# Mutants of a minibinder against the PLEKHH1 PH domain

Target, the PH domain of human pleckstrin homology domain-containing family H member 1: KPTVKGWLTKVKHGHSKVVWCALVGKIFYYYRSHEDKRPLGCLPVRDAHIEEVDRSCDSDEDYEAGGTRRLLSSHCTLVIHPTEHSPTYLLIGTKHEKDTWLYHLTVAAG

Starting binder, 63 residues: GLSVDQELKRLLADYARADARAAAAGDYDLLRRHLKAFVRAERRILRRHGLRSETENFEDDDD

Here is the predicted structure of the unmutated complex.
Amino acid sequence: KPTVKGWLTKVKHGHSKVVWCALVGKIFYYYRSHEDKRPLGCLPVRDAHIEEVDRSCDSDEDYEAGGTRRLLSSHCTLVIHPTEHSPTYLLIGTKHEKDTWLYHLTVAAG
Amino acid sequence: GLSVDQELKRLLADYARADARAAAAGDYDLLRRHLKAFVRAERRILRRHGLRSETENFEDDDD
Repeated sequence: KPTVKGWLTKVKHGHSKVVWCALVGKIFYYYRSHEDKRPLGCLPVRDAHIEEVDRSCDSDEDYEAGGTRRLLSSHCTLVIHPTEHSPTYLLIGTKHEKDTWLYHLTVAAG
Repeated sequence: GLSVDQELKRLLADYARADARAAAAGDYDLLRRHLKAFVRAERRILRRHGLRSETENFEDDDD
């Protein structure tokens, strides 16, 4: 039984997709649909670092200097840093959902 | 006109209301549609302002 589940936008390697996610134990699973039994993939989160991206008051300089300073919808973004894999970005729909995912992912990580 | 930050704030507020209603209804398909609509709208706003997002290569495998 998942500790937390819901639709998230998963961003990895410059690609993004809306996926149904479930955290079960220490494994983050993602699916094409909430009705699918086979996941698209999974990510073990044991010992991962879970980071919250807070972009509350970006200046115009960020836009001009970088042009694309990762307007990640950062108001609801988490980053999973597994120990031996590139980071996975999760764009989460609301602040409440973000706080729930952050808590459970952090506990699962260790 | 509105700044990019004002447009994104407005978009987020609209999305949060739609998401809350769909969640209260237990409508997982509607939740999915609202999130996809949010991602698309955010990309349009950023492009209009000459910016890019990490969702620029958004894969939409459903209609």

The binder comprised two helices and a C-terminal loop. Helix 1 lay against target His75 and Gly93, helix 2 crossed the strands bearing target Trp7, Val18 and Trp20, and the loop ran alongside target Ser16 and Lys17. All structures and binding outcomes were computed, and none was measured. Each mutant was compared with the parent, the best design up to that point.

## Arg52→Leu

Binder Arg52, in the loop, grazed target Gly67 and Thr68. The Leu mutant was predicted to bind less avidly than the parent. It could not be placed reliably on the target, a result that such faint contacts did not explain.

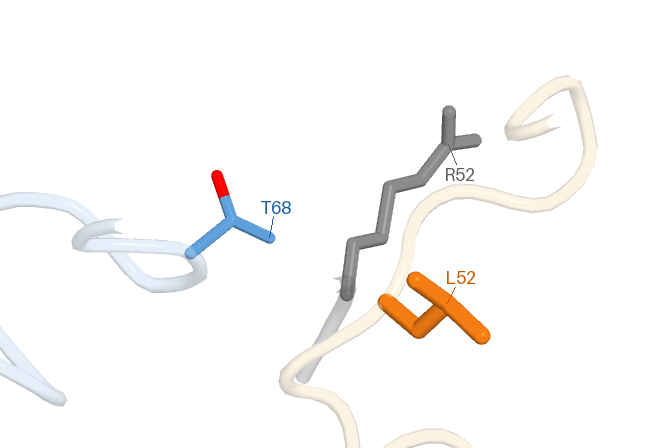
Arg52→Leu laid onto the parent's pose near target Thr68, with the old side chain gray, the new one orange and target residues blue. Dashes in these pictures mark polar contacts in a single prediction; the text counts only contacts that most of the models share.

## Asp61→Ser

Near the binder's C terminus, Asp61 formed a salt bridge with target Arg32. The prediction for Ser was essentially no change in binding, and the parent was kept. Ser61 only brushed target Lys17, while binder Glu42 and Glu54 gained contacts, suggesting that the bridge was dispensable or compensated.

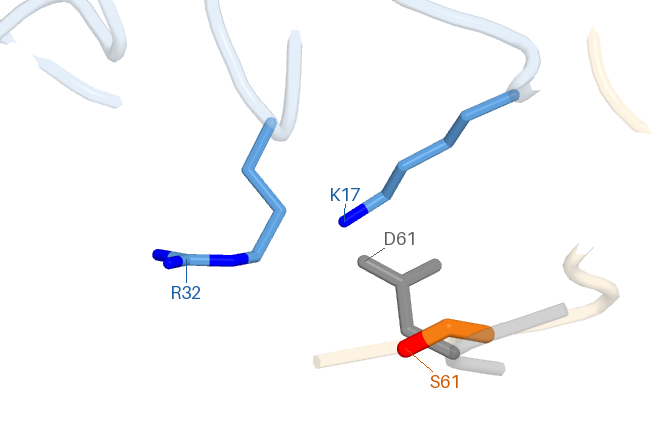
Asp61→Ser with target Lys17 and Arg32.

## Asp5→Arg and Phe38→Tyr

Binder Asp5, in helix 1, had no persistent target contact, and Phe38, in helix 2, scarcely reached target His75. Together the mutations were predicted to be strongly beneficial, and this mutant became the parent.

Arg5 formed a salt bridge with target Asp60 and a hydrogen bond to the Cys57 backbone. Tyr38 rested against target His75 and hydrogen-bonded to Ser74, which binder Glu42 now also engaged. A cation plausibly suited the acidic stretch around target Asp60, although this comparison could not separate the two mutations.

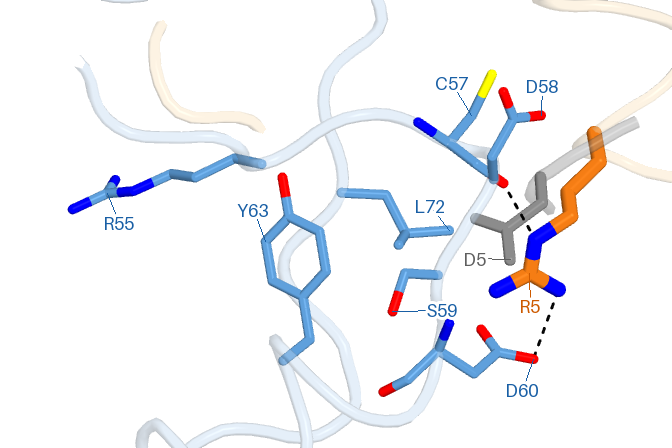
Asp5→Arg with target residues including Cys57, Asp58 and Asp60.

## Arg52→Gly

Binder Arg52 now made glancing contact with target Arg70, Leu71 and Leu72. When Gly was introduced, the computed verdict was severe impairment. Gly52 had no lasting contact, and binder Glu54 lost its salt bridge and packing with target Arg55. Arginine may have helped to position the loop in a way that neither leucine nor flexible glycine could.

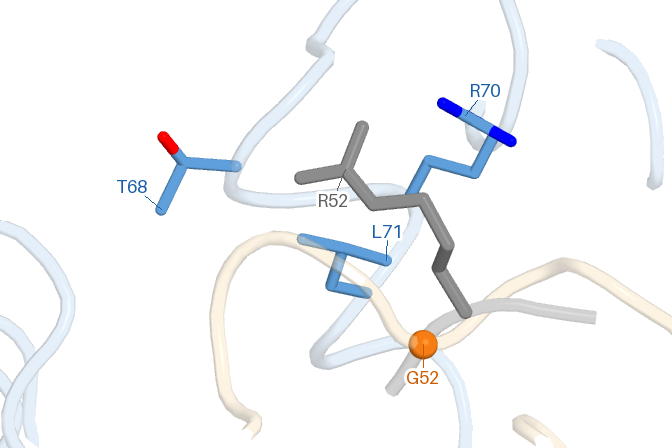
Arg52→Gly with target Thr68, Arg70 and Leu71.

## Tyr28→Ala

Binder Tyr28, in helix 2, packed against target Trp20 and His34 and made a backbone hydrogen bond to Trp7. With Ala included, the binder was expected to underperform the parent by a wide margin. No dependable binding pose emerged. Because alanine retains the backbone groups, the missing aromatic side chain was the likely cause.

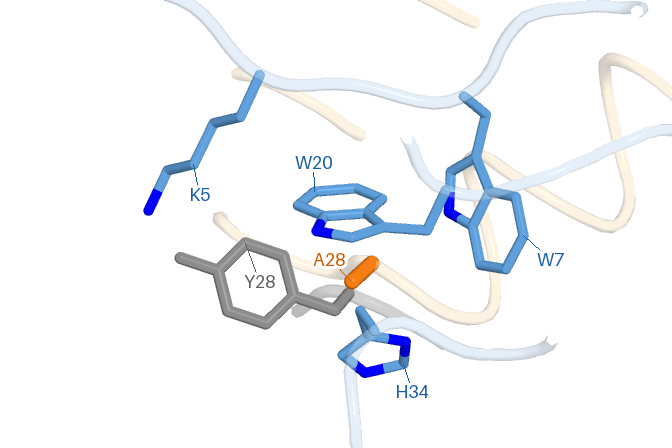
Tyr28→Ala with target Lys5, Trp7, Trp20 and His34.

## Leu31→Met

Binder Leu31, in helix 2, lightly touched target Trp7. Checked in silico, the Met mutant looked like an upgrade, and it became the parent. Met31 touched Trp7 just as lightly, and binder Tyr15 lost its packing with target Thr94, so the contacts did not account for the gain.

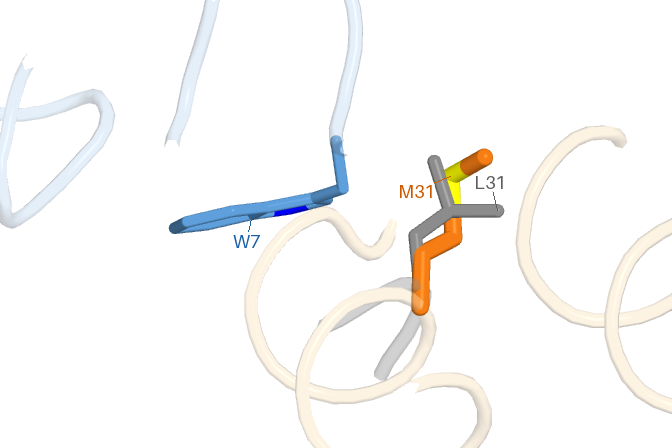
Leu31→Met with target Trp7.

## Phe58→Ala

In the binder loop, Phe58 lay across target Ser16, Lys17 and Val18. The Ala mutant was predicted to bind far less avidly than the parent. Its placement was uncertain, suggesting that the ring had anchored the loop to this strand by covering more surface than a methyl group could.

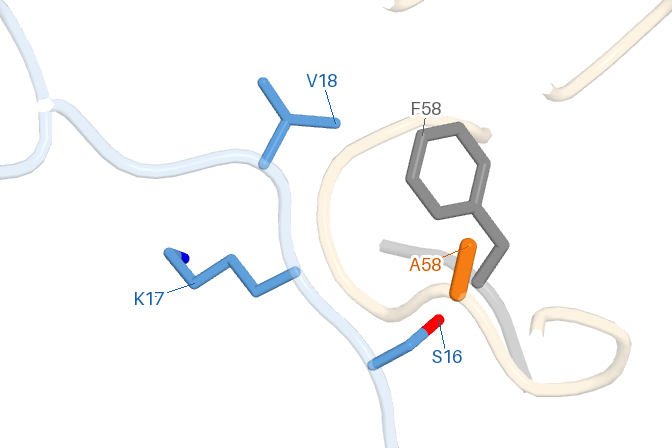
Phe58→Ala with target Ser16, Lys17 and Val18.

## Asp29→Thr and Glu56→Tyr

Binder Asp29, in helix 2, grazed target His34, while Glu56, in the loop, skimmed target Gly14, His15 and Ser16. In short, the pair gave much worse predicted binding.

Thr29 remained peripheral, whereas Tyr56 packed against target Val11, His75 and Leu91. The pose shifted, and binder Val4 and Leu8 lost their packing with target Leu72. Accommodating the new ring may have displaced helix 1, but neither mutation was examined alone.

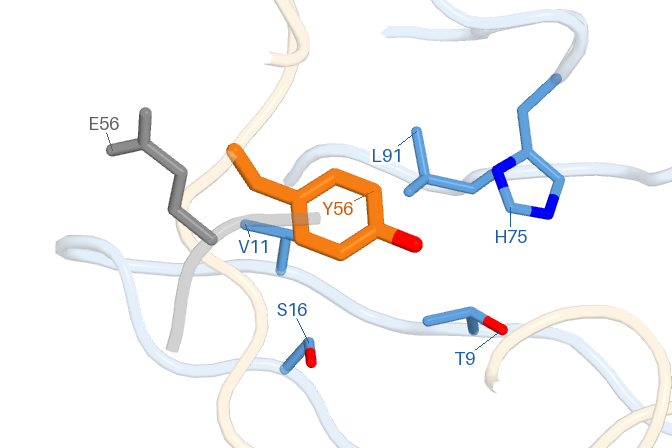
Glu56→Tyr with target Val11, His75 and Leu91, the parent laid onto the new pose.

## Arg5→Asp and Leu12→Phe

In helix 1, binder Arg5 hydrogen-bonded to the backbone of target Cys57 and Ser59, and Leu12 just reached target Ser74 and Gly93. The combination was predicted to be highly detrimental to binding. It yielded no reliable pose. Repulsion between Asp5 and the acidic target segment, crowding by Phe12, or both could have been responsible.

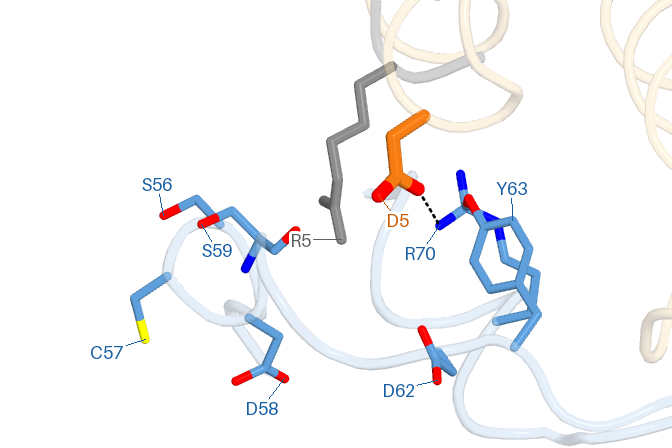
Arg5→Asp with target residues including Cys57, Asp58, Ser59 and Asp62.

## Tyr15→Asp

Binder Tyr15, in helix 1, rested on target Gly93. On introduction of Asp, the modelled result was a large impairment. The complex could not be modelled with confidence. Glycine leaves backbone exposed for a ring to cover, and a short carboxylate probably served poorly there, particularly with target Glu97 in the vicinity.

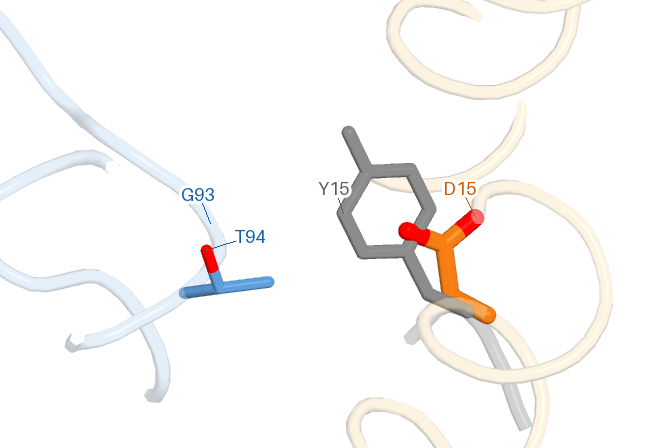
Tyr15→Asp laid onto the parent's pose, with target Gly93 and Thr94.

## Tyr38→Phe

Binder Tyr38 hydrogen-bonded to the backbone and side chain of target Ser74 and packed against Ser74 and His75. With Phe in its place, the binder was expected to track the parent closely, and Tyr38 was retained.

Phe38 kept the packing without the hydrogen bonds, while the backbone of binder Leu8 gained one to target Ser74. The hydroxyl thus appeared to add little, pointing to Arg5 as the main source of the earlier joint gain.

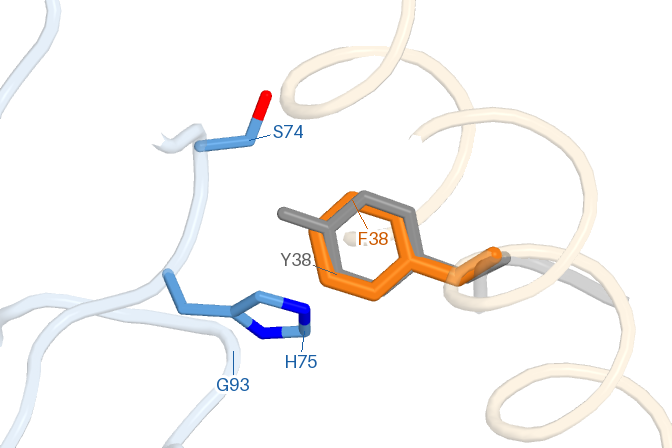
Tyr38→Phe with target Ser74, His75 and Gly93.

## Arg52→Gly in the Met31 background

In this parent, binder Arg52 brushed target Leu71 and Leu72. Evaluated in silico, Gly again looked like a major downgrade. It made no stable contact, the pose moved, and binder Val4 and Leu8 lost packing. A new salt bridge between binder Glu56 and target Arg70 evidently did not compensate, consistent with an indirect, positioning role for Arg52.

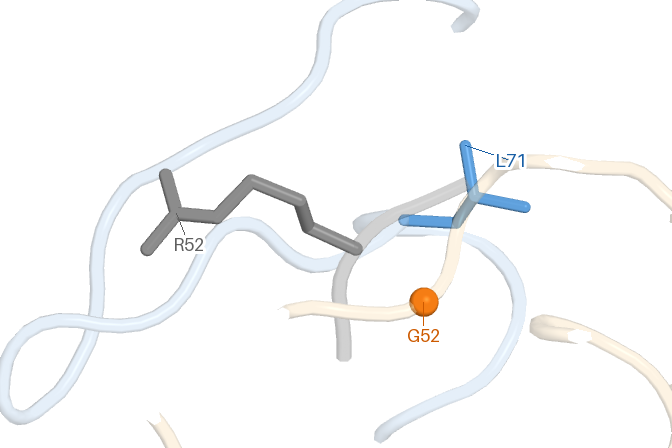
Arg52→Gly with target Leu71.

## Glu54→Asp

Binder Glu54, in the loop, formed a salt bridge with target Arg55, hydrogen-bonded to Ser73, and packed against Arg55, Leu71 and Leu91. The Asp mutant was predicted to bind much as the parent did and was not carried forward. The shorter side chain kept only the salt bridge. A new bridge from binder Asp62 to target Arg32 may have offset the losses.

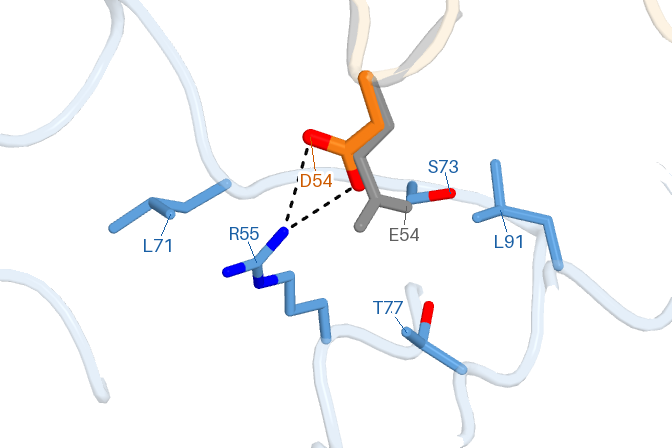
Glu54→Asp with target Arg55, Leu71, Ser73 and Leu91.

## Arg5→Asn

Binder Arg5 lay against target Cys57 and hydrogen-bonded to the backbone there and at Ser59. The prediction for Asn was much weaker binding. Asn5 still hydrogen-bonded to the target backbone, at Ser59 and Asp60, but binder Val4, Leu8 and Glu42 lost contacts. Hydrogen bonding alone therefore seemed insufficient without the charge or reach of arginine.

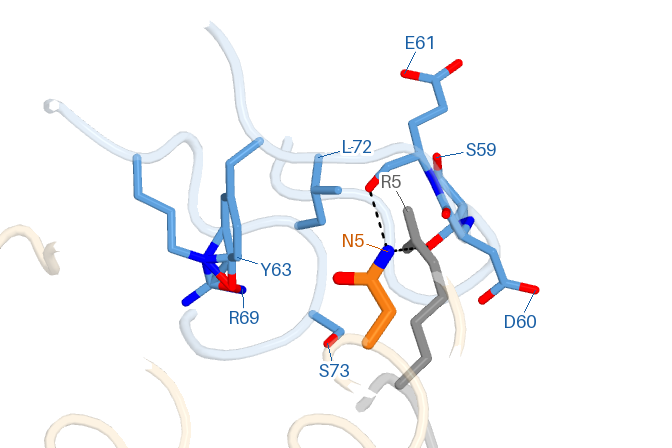
Arg5→Asn with target residues including Ser59, Asp60 and Tyr63.

## Glu54→Leu

Binder Glu54 paired with target Arg55 while lying against the nonpolar target residues Leu71 and Leu91. Leu was predicted to be beneficial for binding, and this mutant became the parent.

Leu54 packed against all three residues and target Ser73, and formed a backbone-to-backbone hydrogen bond with target Leu72. Binder Leu46 and Leu51 replaced binder Val4 and Leu8 as packing partners of Leu72. Nonpolar packing in this partly hydrophobic site probably outweighed the lost salt bridge.

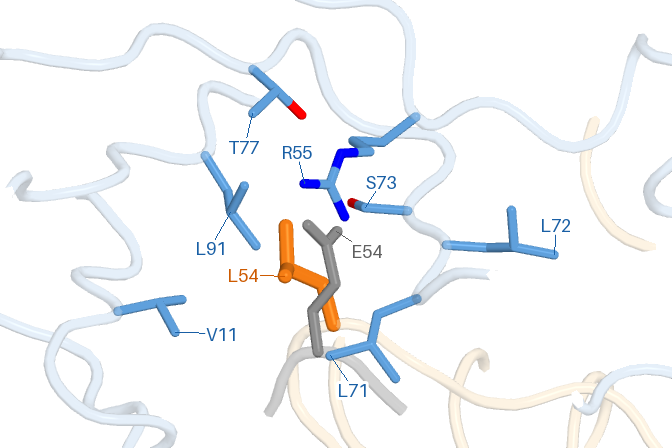
Glu54→Leu with target Arg55, Leu71, Leu72, Ser73 and Leu91.

## Arg5→Phe and Leu54→Val

Binder Arg5 engaged target Asp60 and the Cys57 backbone, and Leu54 sat among target Arg55, Leu71, Ser73 and Leu91. When both mutations were introduced, predicted binding was greatly impaired.

Phe5 lay against target Asp58 and Ser59 with neither the salt bridge nor the hydrogen bond, whereas Val54 kept the contacts of leucine. This made position 5 the likelier cause, although a cost from valine could not be excluded.

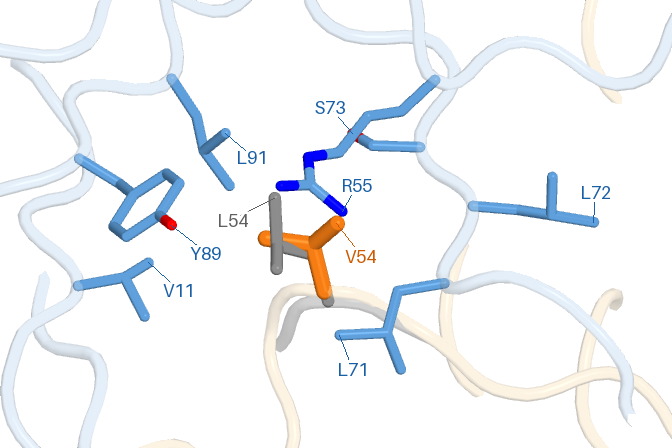
Leu54→Val with target Arg55, Leu71, Leu72, Ser73 and Leu91.

## Leu46→Ile

Binder Leu46, late in helix 2, packed against target Leu72. With Ile included, the binder was expected to fall far short of the parent. Ile46 hardly reached Leu72, and binder Glu42, Arg52 and Leu54 lost packing with the same target loop. Branching closer to the backbone probably spoiled a close fit, despite the similar size and hydrophobicity.

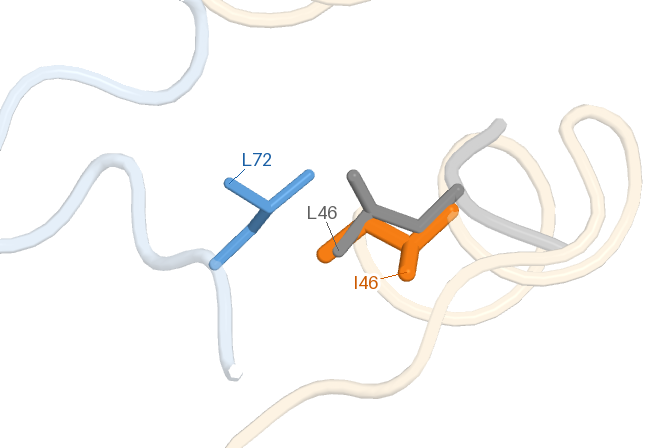
Leu46→Ile with target Leu72.

## Arg32→Leu

Binder Arg32, in helix 2, lay against target Trp7. In silico, the Leu mutant looked like a substantial downgrade. Leu32 still packed against Trp7 and added target Val18, so the contacts did not explain the loss. One possibility was a cation–π attraction to the indole ring that leucine could not supply.

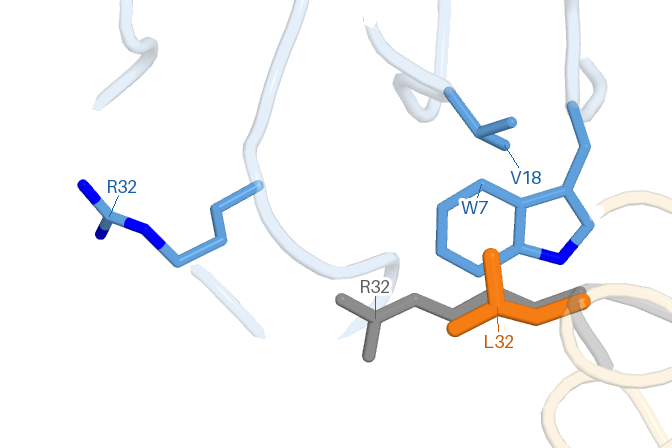
Binder Arg32→Leu with target Trp7, Val18 and the target's own Arg32.

## Final design: Asp5→Arg, Leu31→Met, Phe38→Tyr and Glu54→Leu

The best design had a confidently modelled interface and was predicted to bind far better than the starting binder.

Final sequence: GLSVRQELKRLLADYARADARAAAAGDYDLMRRHLKAYVRAERRILRRHGLRSLTENFEDDDD

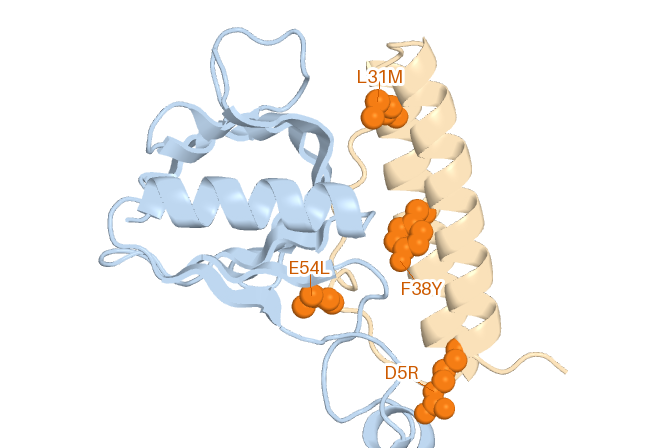
The final complex, with the target pale blue, the binder pale orange and side chains that differ from the start as orange spheres.

## What the predictions favored

The predictions favored three aromatic anchors on the binder: Tyr15 over target His75 and Gly93, Tyr28 against target Trp20 and His34, and Phe58 along target Ser16 to Val18. They also favored arginine at binder position 5, facing the acidic segment around target Asp60, at 32, against target Trp7, and at 52, beside target Leu71 and Leu72. That hydrophobic target loop was best served by leucine at binder positions 46 and 54.

Binder Met31 was preferred to leucine for no evident structural reason, while position 38 accepted Phe or Tyr and position 61 accepted Asp or Ser. The changes to avoid, on these predictions, were truncating the aromatic anchors, replacing the three arginines and introducing β-branching at position 46. Bulky residues at binder positions 12 and 56 were disfavored too, but were examined only alongside another mutation.